Side-chain changes in a minibinder against an ankyrin repeat protein

The target was an ankyrin repeat domain-containing protein from unclassified Gemmatimonadota.

Target sequence: MEAAQEIFDVVRAGDVSRLQALLATNPGLANVRNDRGHSPVLIAQYHRRPEAVAALLAAGPDLDIFDAASVGRTERVAELLDRDPSLVNAYSSDGFYPLGLAAFFAHPDTVRLLLSRGADVAQVARNPMKVQPR

Starting sequence of the minibinder: SKNFKKYSREELIEELLELEERLLEEFPDHPGVLFYVEFIRNGIKMMRAAEGKEFYVFFKIAYNNVSRVLQ

Predicted structure:
């Protein structure tokens, strides 16, 4: 659908006015997933679009554990782990993990919750980049 | 290797800053390196705001993710 494609483009650009117009017409657009399974919330986080994140969250999206960790929604993380404790050290399709996302985006309350639920401090991302020493 | 449990908050922040310097020397202008630099900087931010010994866990998450890049 053109609106579903447009929301990802709008989020990447940080066009908050157009985003709010799309969400006013259809708040469910906050829940669509792209072909990699990413939400608009997670794409906004990756592209450093905090005003877009705020607009998306105001639409009440259904956050998965990677979304919730990235935006610091500690209670949502706890709720998801109550339903499925195996998520605590899960990898996303692009190699990130809940503890790493919470730490990368600087959400100390979410880090604390994840650790209390068995998150492994030693876990590392499955590399968005491989580098070799010179 | 290093016994980071003995380090002060300030010493651990310096370890992350040295790691950032090594990343930038080894891999200048690689887009992925900027991701790891940001990881370090946000780790330091949480370490500075941390209460008690909590700064150690924030250090470990950032250090473990970034130091593996340098092997």
């Amino acid at each position: 659908m053109e609106a579903a494609q447009e929301i990802f483009d709008v989020v990447r650009a940080g066009d908050v006015s157009r985003l709010q117009a799309l969400l006013a017409t259809n708040p469910g657009l906050a829940n669509v997933r792209n072909d990699r399974g990413h939400s608009p919330v997670l794409i906004a986080q990756y592209h450093r679009r905090p005003e877009a994140v705020a607009a998306l969250l105001a639409a009440g999206p259904d956050l998965d554990i990677f979304d919730a960790a990235s935006v610091g929604r500690t209670e949502r993380v706890a709720e998801l782990l109550d339903r499925d404790p195996s998520l605590v050290n899960a990898y996303s399709s692009d190699g990130f993990y809940p503890l790493g996302l919470a730490a990368f985006f600087a959400h100390p309350d979410t880090v604390r919750l994840l650790l209390s639920r068995g998150a492994d401090v030693a876990q590392v991302a499955r590399n968005p980049m491989k580098v070799q020493p010179r | 290797s290093k016994n980071f449990k003995k380090y002060s908050r300030e010493e651990l922040i310096e370890e992350l800053l040295e790691l950032e310097e090594r990343l930038l020397e080894e891999f200048p202008d690689h887009p992925g390196v900027l991701f790891y630099v940001e990881f370090i900087r946000n780790g330091i931010k949480m370490m500075r705001a941390a209460e008690g010994k909590e700064f150690y866990v924030f250090f470990k998450i950032a250090y473990n993710n970034v130091s593996r890049v340098l092997q």

All structures and binding changes described here were predicted by computation, and none was observed experimentally.

The first variant was V33L/E54D. Binder Val33 had grazed target Met129, while Glu54, in the third helix, had packed against target Arg112 and formed a salt bridge with it. The pair produced essentially unaltered predicted binding, so the starting design remained the template. Leu33 made no steady contact, and Asp54 kept the salt bridge without the packing, suggesting that charge mattered more there than length.

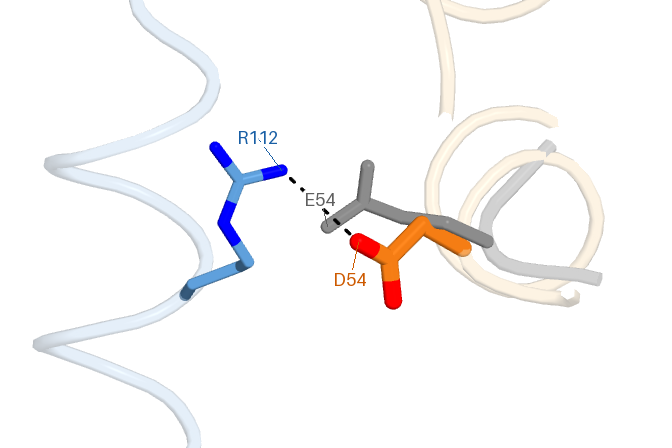
E54D beside target Arg112, with the old side chain in gray, the new one in orange and target residues in blue. Each close-up shows one of several predicted models, with close polar atoms joined by dashes; the discussion ignores those that don't recur across predictions.

V33Y/E38V/M46F altered the second helix, where Val33 had lain by target Met129, Glu38 had paired with Arg48 and packed on Phe104, and Met46 had covered Ala103, Ala106 and Pro108. The predicted outcome, relative to the template, was a large loss. Tyr33 packed on Met129, but Val38 could not form the salt bridge and Phe46 missed Ala103. Either the lost charge or the rigid ring could have been responsible.

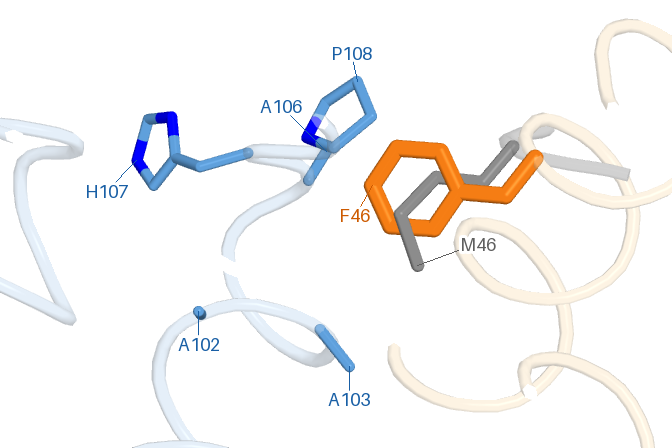
M46F with target Ala103, Ala106 and Pro108.

G32W/I61M replaced a loop glycine that had brushed target Met129 and a third-helix isoleucine seated on Leu99 and Ala103. These changes sharply decreased the binder's predicted affinity. No reliable bound arrangement emerged, leaving no contacts to explain the result. Tryptophan may have strained the loop, or methionine may have fitted less well than the branched isoleucine.

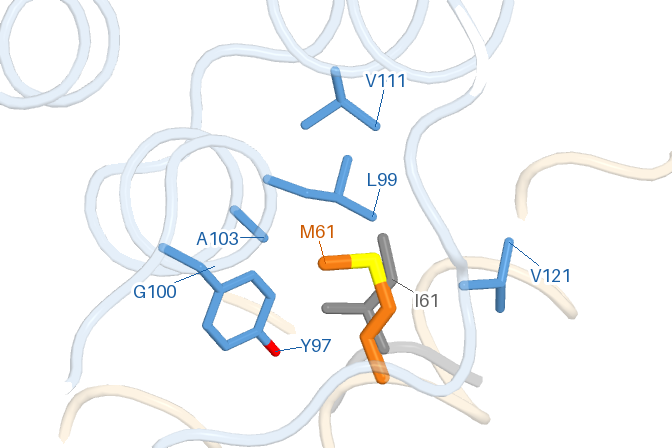
I61M with target Leu99, Gly100 and Ala103.

In the template for E25R/P28L/N65R, binder Glu25 had barely reached target Arg134 and Pro28 had no steady partner, whereas Asn65 had packed on Val124 and hydrogen-bonded to Tyr97 and the Ala125 backbone. The variant was a large loss for predicted binding. Arg25 and Leu28 made no lasting contact, and Arg65 only grazed Ala125. The binder shifted, separating Phe35 from target Phe96 and Ile61 from Ala103. Arginine was probably too long to reproduce the asparagine's hydrogen bonds.

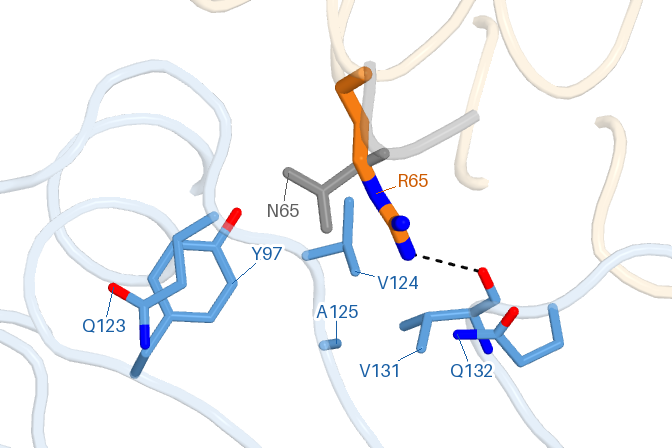
N65R with target Tyr97, Val124 and Ala125.

E38D/M46S shortened both the binder's partner for target Arg48 and the methionine lying over Ala103, Ala106 and Pro108. The modelled interface was plausibly much less stable afterwards. Asp38 retained the salt bridge and the Phe104 contact, but Ser46 hardly reached the alanines. Although binder Phe58 gained Ala103, Phe39 lost it and Asn42 lost Ala106. Poorer coverage of this nonpolar patch seemed the likelier cause.

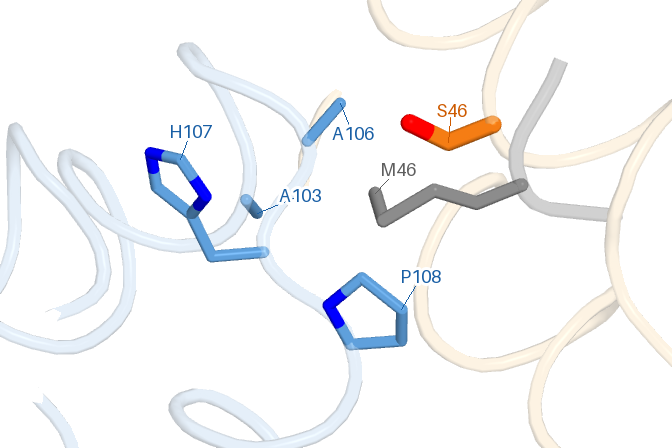
M46S with target Ala103, Ala106 and Pro108.

E26W/N42F changed binder Glu26, which had lightly touched target Arg134, and Asn42, which had packed on Ala106 and hydrogen-bonded to the Phe104 backbone. The pair produced far weaker predicted binding, and the binder could not be placed with confidence. Phenylalanine cannot supply that side-chain hydrogen bond and may have crowded the site, although Trp26 could also have contributed.

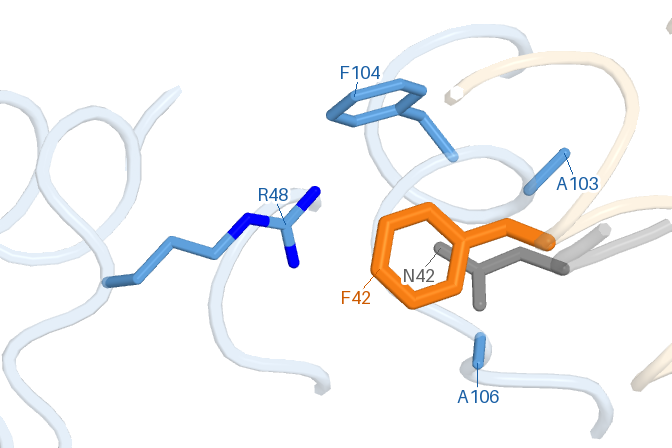
N42F with target Ala103, Phe104 and Ala106.

Y36L/F39W/N64Q involved binder Tyr36, which had rested on target Met129, Phe39, which had covered Ala103 and Phe104, and Asn64, which had skimmed Val121, Ala122 and Val124. The computed outcome was a large loss against the template. Yet Leu36 packed on Pro128 and Met129, and Gln64 hydrogen-bonded to the backbones of Val121 and Gln123. Trp39 kept Phe104 but traded Ala103 for Phe96. The contacts gave no clear explanation, though the larger ring may have fitted poorly.

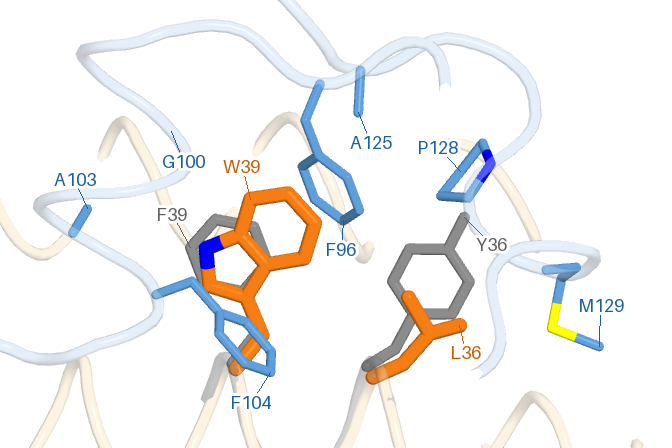
F39W and Y36L with target Phe96, Ala103, Phe104, Pro128 and Met129.

E38V/I61F replaced the glutamate paired with target Arg48 and the isoleucine resting on Leu99 and Ala103. The changes greatly decreased predicted affinity, and no dependable complex was obtained. Removing a salt bridge and forcing a ring into an isoleucine's place were both plausible causes.

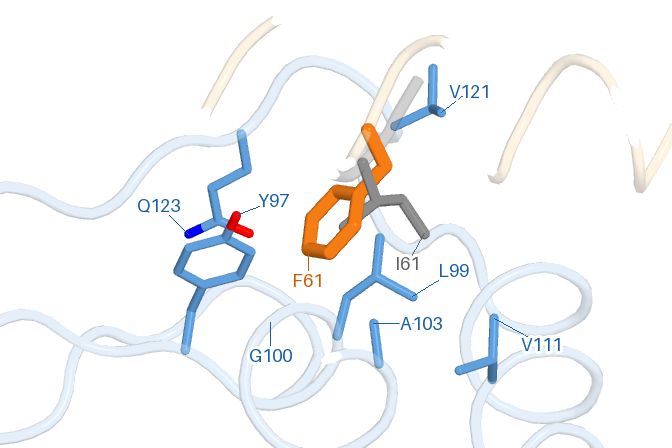
I61F with target Leu99, Gly100 and Ala103.

P28I/N65I substituted binder Pro28, which had no stable contact, and Asn65, the hydrogen-bonding partner of target Tyr97 and Ala125. This was a large loss for modelled binding. Ile28 found no partner, and Ile65 only brushed Tyr97 and Gly100. Binder Tyr36 gained Val131, but Ile61 lost Ala103. Isoleucine is near asparagine in size, so the missing polar group offered a likely explanation.

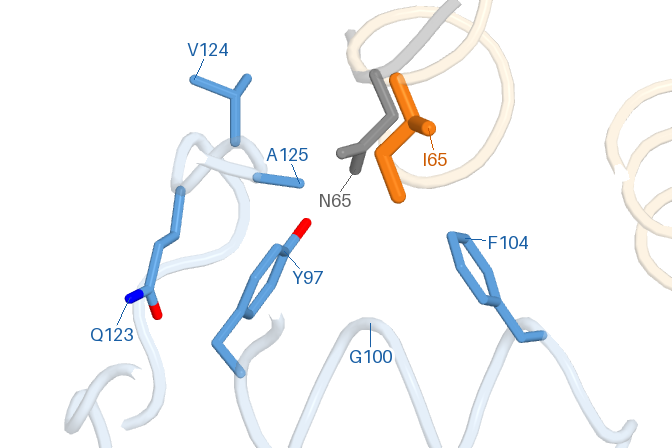
N65I with target Tyr97, Gly100, Val124 and Ala125.

H30S/L34E changed His30, which had packed on target Met129 from the loop before the binder's second helix, and Leu34, which had no steady contact. The predicted interface was plausibly more stable, and this variant became the template. Ser30 packed on Val131 and hydrogen-bonded to the Gln132 backbone, while binder Tyr36 also reached Val131. The small serine probably let the loop approach the target's C-terminal segment. Glu34 made no lasting contact, though an indirect contribution remained possible.

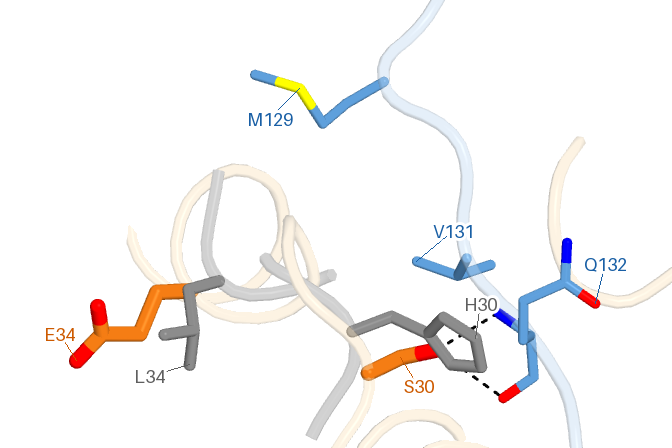
H30S and L34E with target Met129, Val131 and Gln132.

In the new template, D29G/F58Y/I61V affected binder Asp29, now paired with target Arg134, Phe58, which had lain on Pro108 and Val111, and Ile61, on Leu99 and Ala103. The combination produced much weaker predicted binding. Gly29 lost the salt bridge, Tyr58 exchanged Pro108 for Ala103, and Val61 kept both partners. Binder Asn42 also lost Ala106, and Met46 lost Ala103. The missing charge and the rearranged packing may both have mattered.

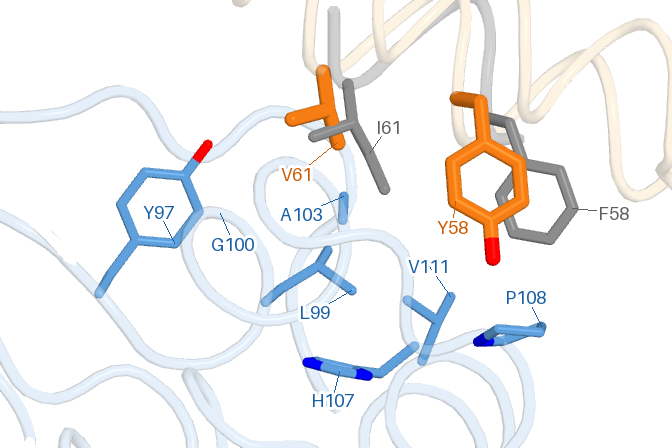
I61V and F58Y with target Leu99, Ala103, Pro108 and Val111.

G32W/F39W/M46D replaced binder Gly32, which had skirted target residues Met129 to Val131, and Phe39 and Met46, which had shared Ala103 and its nonpolar neighbours. The expected outcome for binding was a large loss. Trp32 packed on Lys130, Trp39 again left Ala103 for Phe96, and Asp46 scarcely touched the methionine's former patch. Binder Phe27 and Tyr36 both lost Val131. A short, charged side chain was probably ill suited to position 46, although either tryptophan could have shared the blame.

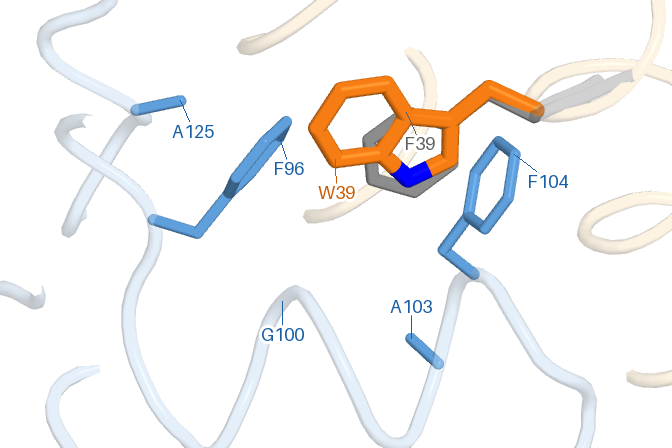
F39W with target Phe96, Ala103 and Phe104.

D29T/N65H altered the aspartate paired with target Arg134 and the asparagine bonded to Tyr97 and Ala125. The changes strongly decreased predicted affinity. Thr29 had no steady partner, and His65 packed on Tyr97 and Ala125 without hydrogen-bonding to either. Since long, nonpolar and ring-shaped replacements had all lost these bonds, position 65 appeared to need asparagine's geometry as well as its polarity. The lost salt bridge may have added to the cost.

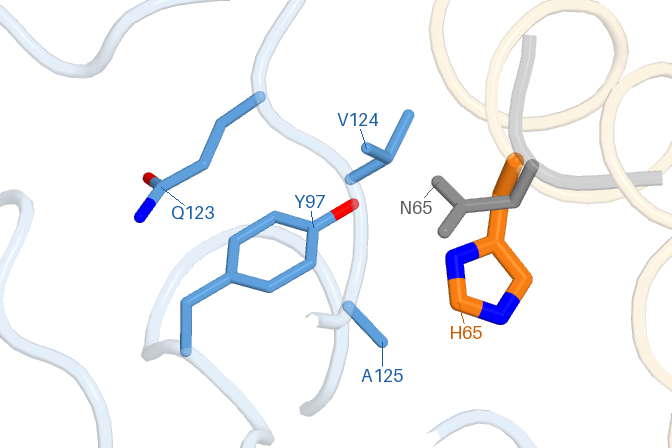
N65H with target Tyr97, Val124 and Ala125.

F27Y/P28D/F35D changed binder Phe27, which had packed along target Val131, Gln132 and Pro133, Pro28, which by then rested on Arg134, and Phe35, which had contacted Phe96, Phe104 and Met129. The variant was a gain for predicted binding and became the template. Tyr27 kept the same partners, Asp28 added a salt bridge to Arg134, and Asp35 gave up the nonpolar packing for a salt bridge to Arg48. Elsewhere, binder Asp29 packed on Arg134, Val57 on Val121 and Arg68 on Pro128. Charge pairing with the two arginines probably outweighed the lost packing, though no change was tested alone.

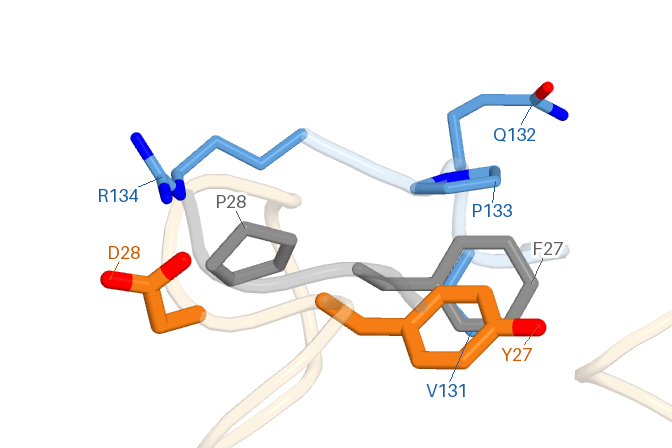
F27Y and P28D with target Val131, Gln132, Pro133 and Arg134.

V66L/V69L enlarged two third-helix valines. Binder Val66 had no steady target contact, while Val69 had packed on target Pro128 and shared a backbone hydrogen bond with Val131. The modelled interface was plausibly far less stable. Leu66 remained without a partner, and Leu69 packed on Val131 but lost both earlier interactions. The Asp28 salt bridge to Arg134 and the packing of binder Glu38 on Phe104 also disappeared. The added bulk may have displaced the target's C-terminal segment.

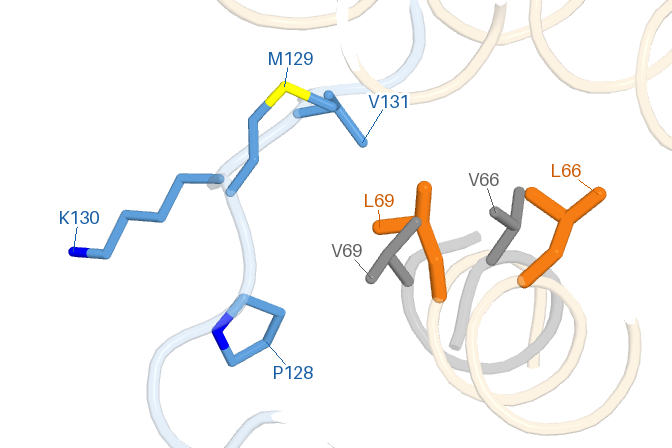
V69L and V66L with target Pro128, Met129 and Val131.

S8T/F55Y/V57N changed binder Ser8 and Phe55, neither in steady contact, and Val57, which had packed on target Leu115 and Val121. Predicted binding was about the same, and the template was retained. Thr8 and Tyr55 found no partners, and Asn57 kept only Leu115. Binder Asp35 gained Phe104, while Val69 lost its Pro128 contact and its hydrogen bond to Val131. Those two interactions were therefore unlikely to explain the preceding loss by themselves.

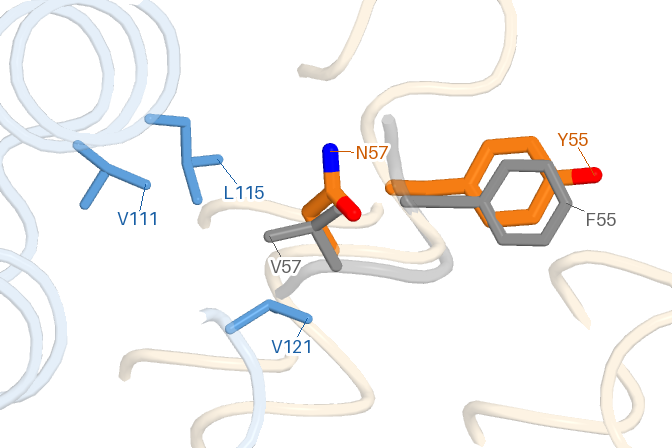
V57N and F55Y with target Val111, Leu115 and Val121.

The best design overall combined H30S/L34E with F27Y/P28D/F35D, and was predicted to bind better than the starting design, with a confidently modelled interface.

Final sequence: SKNFKKYSREELIEELLELEERLLEEYDDSPGVEDYVEFIRNGIKMMRAAEGKEFYVFFKIAYNNVSRVLQ

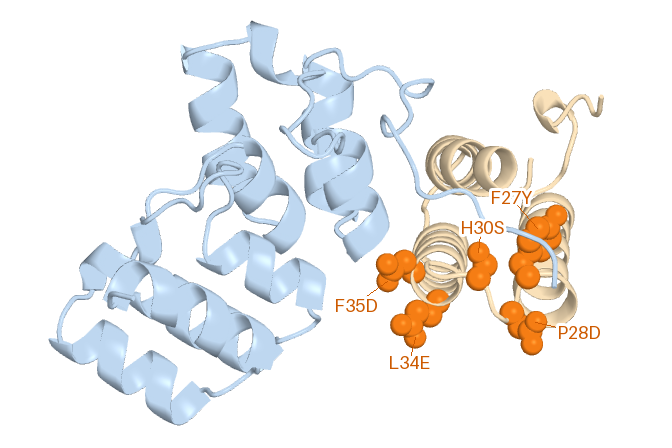
The whole final complex, with the target in pale blue, the binder in pale orange and side chains that differ from the start as orange spheres.

Taken together, the predictions favored a closely fitted nonpolar centre, with binder Phe39, Met46, Phe58 and Ile61 covering target Leu99, Ala103, Phe104, Ala106, Pro108 and Val111. Beside it they favored asparagines at binder positions 42 and 65, hydrogen-bonded respectively to the target's Phe104 backbone and to Tyr97 and the Ala125 backbone. Around this centre, they favored acidic side chains facing the target's arginines: binder positions 35 and 38 for Arg48, 28 and 29 for Arg134, and 54 for Arg112. Along target Val131 to Pro133, the preferred design had an aromatic ring at binder position 27 and a small hydrogen-bonding residue at 30.

The predictions argued against resizing the central nonpolar residues, replacing either asparagine, removing the charge at binder positions 29 or 38, placing tryptophan at 32, or enlarging Val66 and Val69 together. Binder positions 8, 33, 55 and 57 tolerated some substitution. Because every variant carried several changes, these preferences remained inferences from combinations.